# Fitting an antibody to an acidic patch on a receiver protein

This site on a response regulator receiver protein from Pseudomonadota posed a problem of buried charge. An acidic loop lay between helices bearing charges of both signs, with a small hydrophobic patch alongside. Covering carboxylates strips away their water, so a binder has to offer polar partners in exchange.

Target sequence: MSLRVLLVDDSKVSRLALTKSLRKIDESLQISEVNSADAAEQHLANENVDLMLIDFNMPERDGLELAEVVTATYPHIKQTLVTANIQDAIRERAAEMGLAFIGKPVKPEELANIIGG

Starting antibody Fv: VH: QVQLQQSGPRLVRPSQTLSLTCAISGDSISGRGVYWSWIRQSPSRGLEWLGRTYYFPAWLNDYAVSVKSRITVNPDTSRNQFTLQLNSVTPEDTALYYCARTQFYRSGSGYKSSSYWGQGTLVTVSS VL: QSALTQPASVSGSPGQSITISCTGTSSDVEYNDYFWWYQQHPDKAPKVLLYTVSKRASGVSSRFSGSKSGNTASLTISGLQAEDQADYHCSSVASGTTRVFGGGTKLTVL

A model of the two together, with the target as the first chain:
């Protein structure tokens, strides 16, 4: 019943805030963190993941490029794009790929829906 | 192979707009995983990243905080080029300006990066 | 001040190894791996040597290596050669997608 969650975000502050919010929702979550898309792919090659929270604004490879790879290679993983960039084109692309979309700053109720849904 | 050719004026008066063009050959500006950047270099400040544009079903931009209020980077898909506009220039904007292409792509079991820079354009801002 | 600090100059003799440091001051620099290294010869555009701390760009000699410990990235050049005399720049990400550069290091081969 304990979900395995992978946080993909290059900001330590952002990951700490997300982890804190996730723990308030469900302390049993198995949370792993990586700071890049490359690190995410390495993690997925070695570890099982049920849910990913992916930041869009990463400097080298953006979060939607990573999401495309994950969708193709690991179709069982539920993916949520978490971003301050709320442009309609990003939201529409996320929807086309079947990703959930959360704007920053992240609201606890939105995270609870992702974890419970 | 991919080449970046820069053009634009070498002298700009204070308060005017600096405009530079970077023409691309050997690649499409609309490529996924490709970023088109402007960087400048001066003796006093060294290298400064100014901003980028990239295609992701829509064109997106990221700009350095120091110039965000004055900068625009525009793609031109019909001419396969991108431009820099920097408004309200001062002598402190005098620099050697570079455009650059950075790509991240899968190769074998991992990701690699390639980066190509234009030849540079020295722009002087003075009266 | 630059968010990344490099020594202004370093020197070495042919055949020796030298190391150039690049130290960040923000916590995001400490915890990210977006460090790049560039070589720049006089009157030329910078050329990427290393990306993502230690990955060599295509065609770059294995004499160039990179590492990171805490908020300090290091470029090491082994078997120093005359053509290695150049300026060396590091870059990383300070905030969001904003890339920043160090002040540069002039390498003199004696």
């Amino acid at each position: 019943m304990s979900l395995r969650v992978l946080l993909v975000d290059d900001s330590k502050v952002s990951r700490l805030a997300l982890t804190k919010s996730l723990r308030k929702i469900d302390e049993s979550l198995q949370i792993s963190e990586v700071n890049s898309a490359d690190a995410a792919e390495q993690h997925l090659a070695n570890e099982n993941v049920d849910l990913m929270l992916i930041d869009f604004n990463m400097p080298e490879r953006d979060g939607l490029e990573l999401a495309e790879v994950v969708t193709a290679t690991y179709p069982h993983i539920k993916q949520t794009l978490v971003t301050a960039n709320i442009q309609d084109a990003i939201r529409e692309r996320a929807a086309e790929m079947g990703l959930a979309f959360i704007g920053k700053p992240v609201k606890p109720e939105e995270l609870a829906n992702i974890i419970g849904g | 192979q991919v080449q970046l050719q820069q053009s634009g004026p070498r002298l700009v008066r204070p308060s005017q707009t600096l405009s530079l063009t970077c023409a691309i050959s050997g690649d499409s500006i609309s490529g996924r995983g490709v970023y088109w950047s402007w960087i400048r270099q001066s003796p006093s400040r060294g290298l400064e990243w100014l901003g980028r544009t990239y295609y992701f079903p829509a064109w997106l931009n990221d700009y350095a905080v120091s110039v965000k209020s004055r900068i625009t980077v525009n793609p031109d898909t019909s001419r396969n080029q991108f431009t820099l506009q920097l408004n309200s220039v001062t002598p402190e904007d005098t620099a050697l300006y570079y455009c650059a292409r950075t790509q991240f792509y899968r190769s074998g079991s991992g990701y690699k990066s390639s980066s190509y820079w234009g030849q540079g354009t020295l722009v002087t801002v003075s009266s | 001040q630059s968010a990344l600090t490099q020594p202004a100059s370093v020197s070495g003799s042919p055949g020796q190894s030298i190391t150039i440091s690049c130290t960040g001051t923000s916590s995001d620099v400490e915890y990210n791996d977006y460090f790049w290294w560039y070589q720049q010869h006089p009157d030329k555009a910078p050329k990427v040597l290393l990306y993502t701390v230690s990955k060599r760009a295509s065609g770059v000699s294995s004499r160039f290596s990179g590492s990171k410990s805490g908020n300090t990235a290091s470029l090491t050049i082994s078997g120093l050669q005359a053509e290695d005399q150049a300026d060396y720049h590091c870059s990383s990400v300070a905030s969001g997608t904003t890339r920043v550069f160090g002040g540069g290091t002039k390498l003199t081969v004696l």

HC and LC mark the antibody's heavy and light chains, each numbered sequentially. Every structure and outcome here came from prediction, and no binding was measured.

## 1. LC Y31R

When LC Y31R was modeled on the starting design, the complex was destabilized. In CDR-L1, the tyrosine had lain against target K12 and hydrogen-bonded to it, while its backbone bonded to target N35. The variant could not be placed reliably, but an arginine beside that lysine plausibly brought repulsion. The start remained the running best.

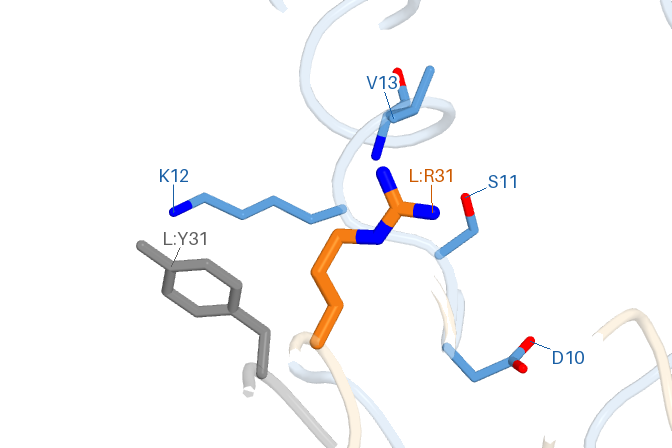
LC Y31R near target D10, S11, K12 and V13, with the old side chain gray, the new one orange and target residues blue. Dashes in these pictures mark polar contacts in a single prediction; a bond that most other predictions lack is treated as absent in the text.

## 2. HC Y35D/Y54L

Carrying HC Y35D/Y54L, the modeled complex appeared less stable than the running best, and both changes were dropped. HC Y35, in CDR-H1, had hydrogen-bonded to the backbone of target E60, while HC Y54, in CDR-H2, only grazed target F56 and D62. The new geometry was uncertain. An aspartate facing an acidic loop seemed unfavorable, though the leucine may have contributed.

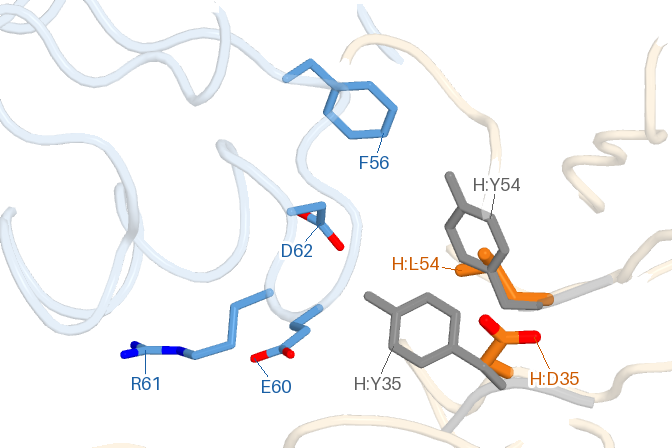
HC Y35D/Y54L laid onto the earlier design's pose, with target F56, E60, R61 and D62.

## 3. LC Y34H

For variant LC Y34H, predicted affinity decreased relative to the running best. This CDR-L1 tyrosine had nestled among target D10, S36, P59 and E60 and hydrogen-bonded to the backbone of target N35. No dependable pose emerged for histidine, which was probably too short to do both jobs. The tyrosine stayed.

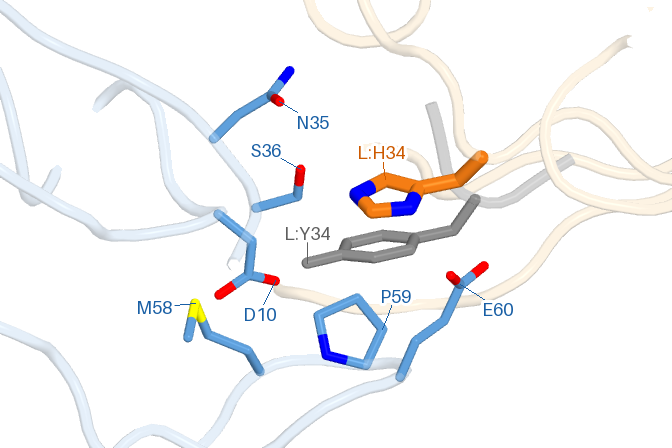
LC Y34H among target D10, N35, S36, M58, P59 and E60.

## 4. HC Y54R

After HC Y54R, the binder was predicted to hold the target more tightly than the running best did. Where tyrosine had made only glancing contact, arginine rested on target F56 and formed a salt bridge with target D62. Its long stem and charged tip apparently suited this border between hydrophobic and acidic surface. Nearby, HC P57 settled against target F56 and took over target L64 from HC F56. The change was carried forward.

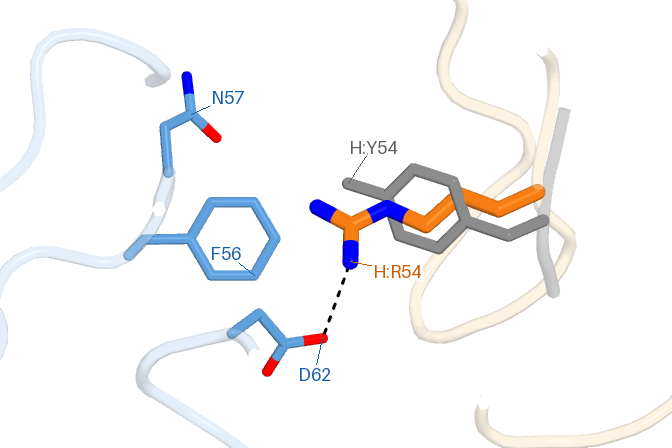
HC Y54R beside target F56, N57 and D62.

## 5. HC Q103R

Within the binder, the HC Q103R change left predicted affinity essentially unaltered. Neither residue at this CDR-H3 position engaged the target consistently. Elsewhere, HC F56 gained packing while HC P57 lost some, and LC R99 lost its salt bridge to target E60. Positive charge without a partner seemed to add nothing, and the glutamine was kept.

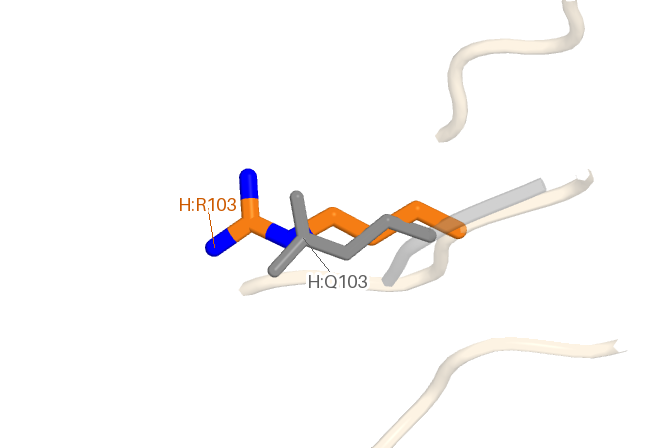
HC Q103R, with no target residue close enough to be drawn.

## 6. HC R106A/LC T97D

When HC R106A/LC T97D was modeled, the complex was strongly destabilized. HC R106, in CDR-H3, had paired with target E41 despite the nearby positive charge of target R61, and LC T97, in CDR-L3, had leaned on target N57. The variant had no trustworthy pose. Losing the salt bridge or adding a carboxylate near the acidic loop could each have been costly, and neither change was kept.

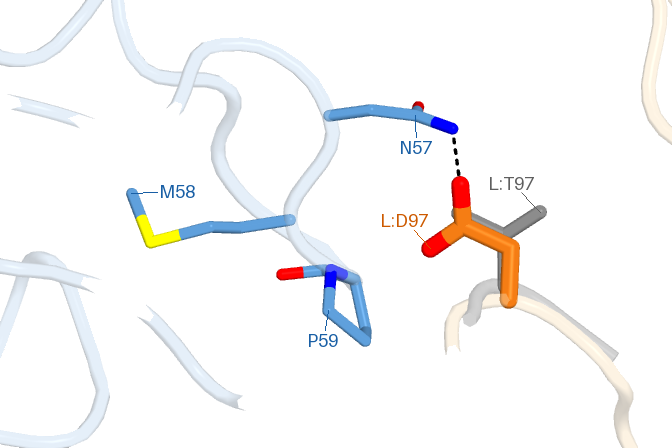
LC T97D beside target N57, M58 and P59.

## 7. HC Y111L

Carrying HC Y111L, the modeled complex appeared far less stable than the running best. The CDR-H3 tyrosine had lain across target R61 and E65, hydrogen-bonding to the latter. Leucine touched target D38 instead, and HC P57 slipped off target F56 and L64. This charged surface seemed to call for a flat ring with a polar tip, so the tyrosine remained.

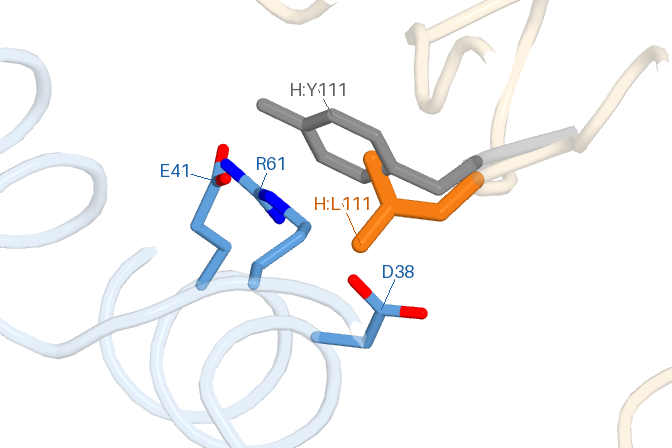
HC Y111L with target D38, E41 and R61, the old binder laid onto the new pose.

## 8. HC P57I/LC D28H

For variant HC P57I/LC D28H, predicted affinity fell far below that of the running best, and the pair was discarded. In CDR-H2, proline had contacted target F56 and L64, whereas isoleucine met target A89, I90 and R93. In CDR-L1, aspartate had brushed target S11 and K12, while histidine found no lasting partner. Altered loop shape or lost attraction to the lysine might have mattered, but the contacts did not explain so large a drop.

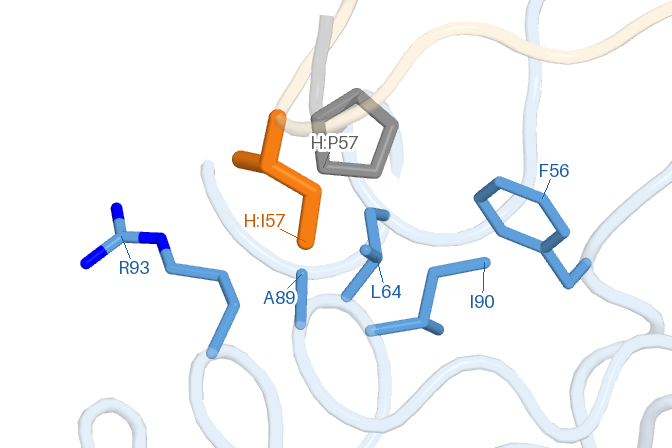
HC P57I among target F56, L64, A89, I90 and R93.

## 9. HC R52K/LC W36M

After HC R52K/LC W36M, the binder was predicted to hold on much more loosely than the running best did. HC R52, in CDR-H2, had hydrogen-bonded to the backbone of target P59, and LC W36, in CDR-L1, to target E60. The variant's placement was unresolved. Lysine lacks arginine's planar array of donors and methionine lacks the indole NH, so either could have been responsible. Both were set aside.

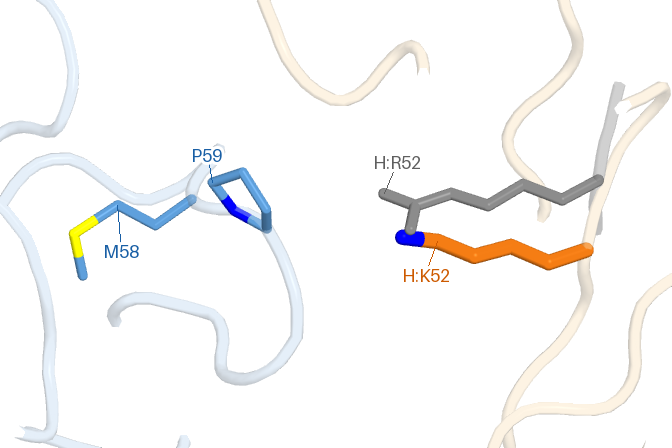
HC R52K beside target M58 and P59.

## 10. HC Y35L

Within the binder, the HC Y35L change increased predicted affinity. Leucine gave up the tyrosine's packing and backbone hydrogen bond at target E60, and only skimmed target P59 and E60. However, HC R54 exchanged its salt bridge with target D62 for hydrogen bonds to the backbone of target M58 and E60. HC F104 also gained contact with target R61, although HC P57 left target F56 and L64. A smaller, uncharged residue may have let its neighbors fit the loop better. The leucine joined the running best.

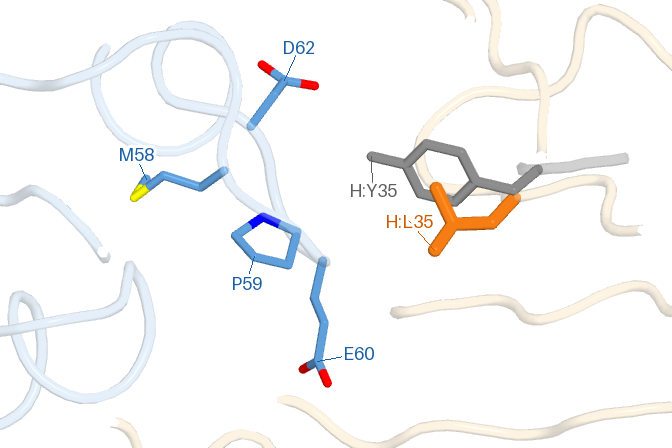
HC Y35L near target M58, P59, E60 and D62.

## 11. HC L60Q/S113R

When HC L60Q/S113R was modeled, the complex was stabilized. In CDR-H2, glutamine lay against target F56 as leucine had. In CDR-H3, arginine replaced an unengaged serine and formed salt bridges with target D38 and E60, while LC K55 lost its own bridge to target D38. The new charge pairing offered a plausible explanation, but neither change was tested alone. Both were carried forward.

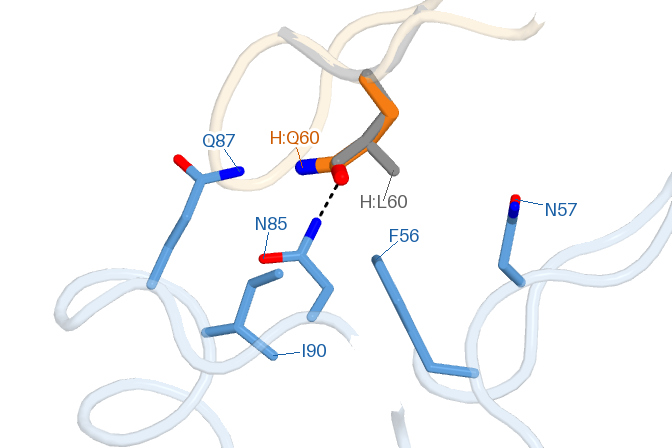
HC L60Q with target F56, N57, N85, Q87 and I90.

## 12. HC R106E

Carrying HC R106E, the modeled complex appeared far less stable than the running best. The salt bridge to target E41 vanished, the glutamate found no partner, even in target R61, and HC Y111 lost its hold on target E65. Consistent with round 6, pairing with target E41 seemed to outweigh any repulsion from target R61. The arginine stayed.

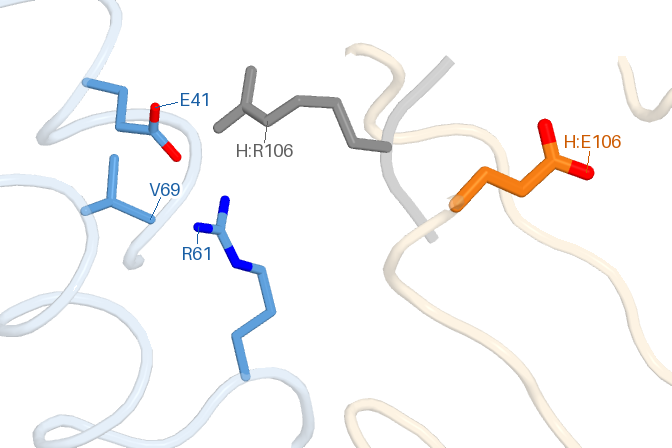
HC R106E near target E41, R61 and V69.

## 13. HC Q60Y

For variant HC Q60Y, predicted affinity roughly matched the running best. Tyrosine kept the contact with target F56, reached target N85, and both touched and hydrogen-bonded to target N57. Packing lost elsewhere, including HC F56 against target R93 and HC Y111 against target E65, may have offset these gains. The glutamine was retained.

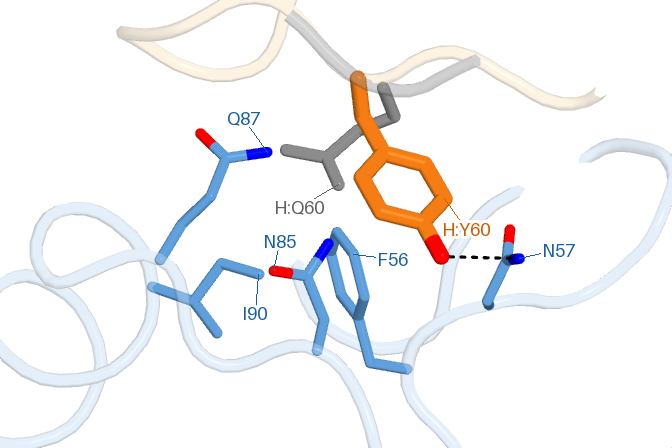
HC Q60Y with target F56, N57, N85, Q87 and I90.

## 14. HC P57V

After HC P57V, the binder was predicted to hold on about as tightly as the running best did. Proline by then touched target L64, A89, I90 and R93. Valine kept only A89 and R93, while HC Q60 gained a hydrogen bond to target Q87. The proline ring thus seemed dispensable here, which argued against blaming round 8 simply on its loss. The change was not adopted.

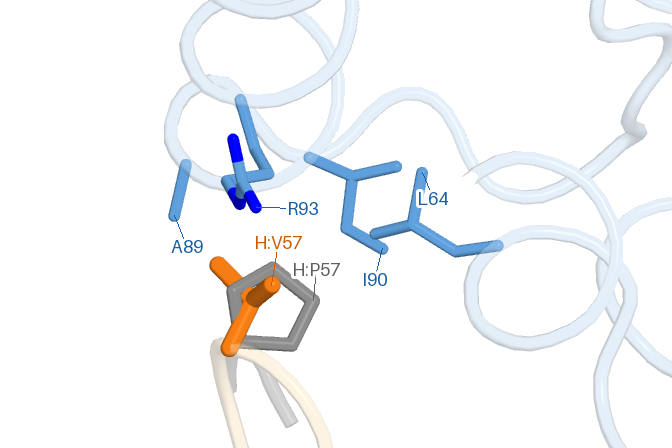
HC P57V among target L64, A89, I90 and R93.

## 15. LC S27Y/W36N

Within the binder, the LC S27Y/W36N changes greatly decreased predicted affinity and were dropped. The new CDR-L1 tyrosine pressed against target K12, which serine had hardly reached, but asparagine lost the tryptophan's packing and hydrogen bond at target E60. HC R113 also parted from target D38, and LC Y34 from target D10. As in round 9, losing the tryptophan was a plausible cause, though never an isolated one.

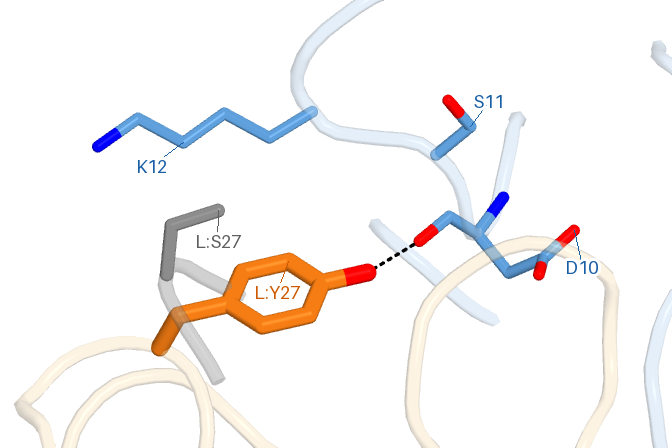
LC S27Y beside target D10, S11 and K12.

## The best design and what the target favored

The overall best was the design from round 11, carrying HC Y35L/Y54R/L60Q/S113R. It was predicted to bind far better than the start.

Final sequence: VH: QVQLQQSGPRLVRPSQTLSLTCAISGDSISGRGVLWSWIRQSPSRGLEWLGRTRYFPAWQNDYAVSVKSRITVNPDTSRNQFTLQLNSVTPEDTALYYCARTQFYRSGSGYKRSSYWGQGTLVTVSS VL: QSALTQPASVSGSPGQSITISCTGTSSDVEYNDYFWWYQQHPDKAPKVLLYTVSKRASGVSSRFSGSKSGNTASLTISGLQAEDQADYHCSSVASGTTRVFGGGTKLTVL

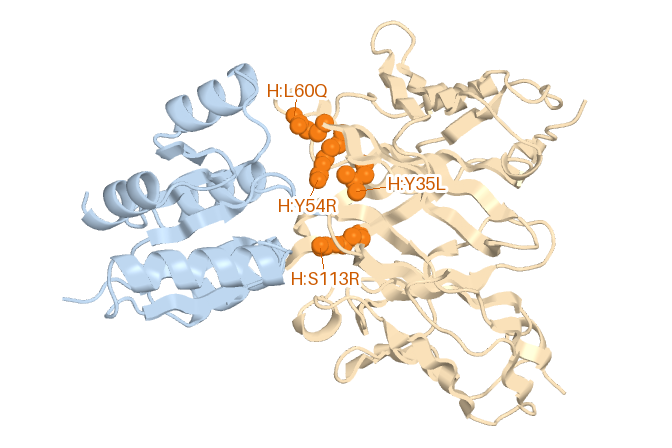
The whole final complex, with the target pale blue, the binder pale orange and side chains that differ from the start as orange spheres.

The predictions favored arginines with specific partners. HC R106 paired with target E41, HC R113 with target D38 and E60, and HC R54 with the backbone of the acidic loop. HC R32, at target D62 and E68, and LC R99, at target E60, followed the same pattern but were never varied.

They also favored large aromatics able to both pack and donate a hydrogen bond: LC Y34 beside target P59, HC Y111 across target R61 and E65, and probably LC W36 at target E60. HC position 35 did better with leucine than tyrosine, while the hydrophobic patch tolerated proline or valine at HC 57 and glutamine or tyrosine at HC 60.

The models argued against acidic residues facing the target's carboxylates, arginine beside target K12, and shrinking the anchoring aromatics. Extra charge or bulk was no gain in itself, and appeared useful only where it found a partner and left the surrounding contacts largely intact.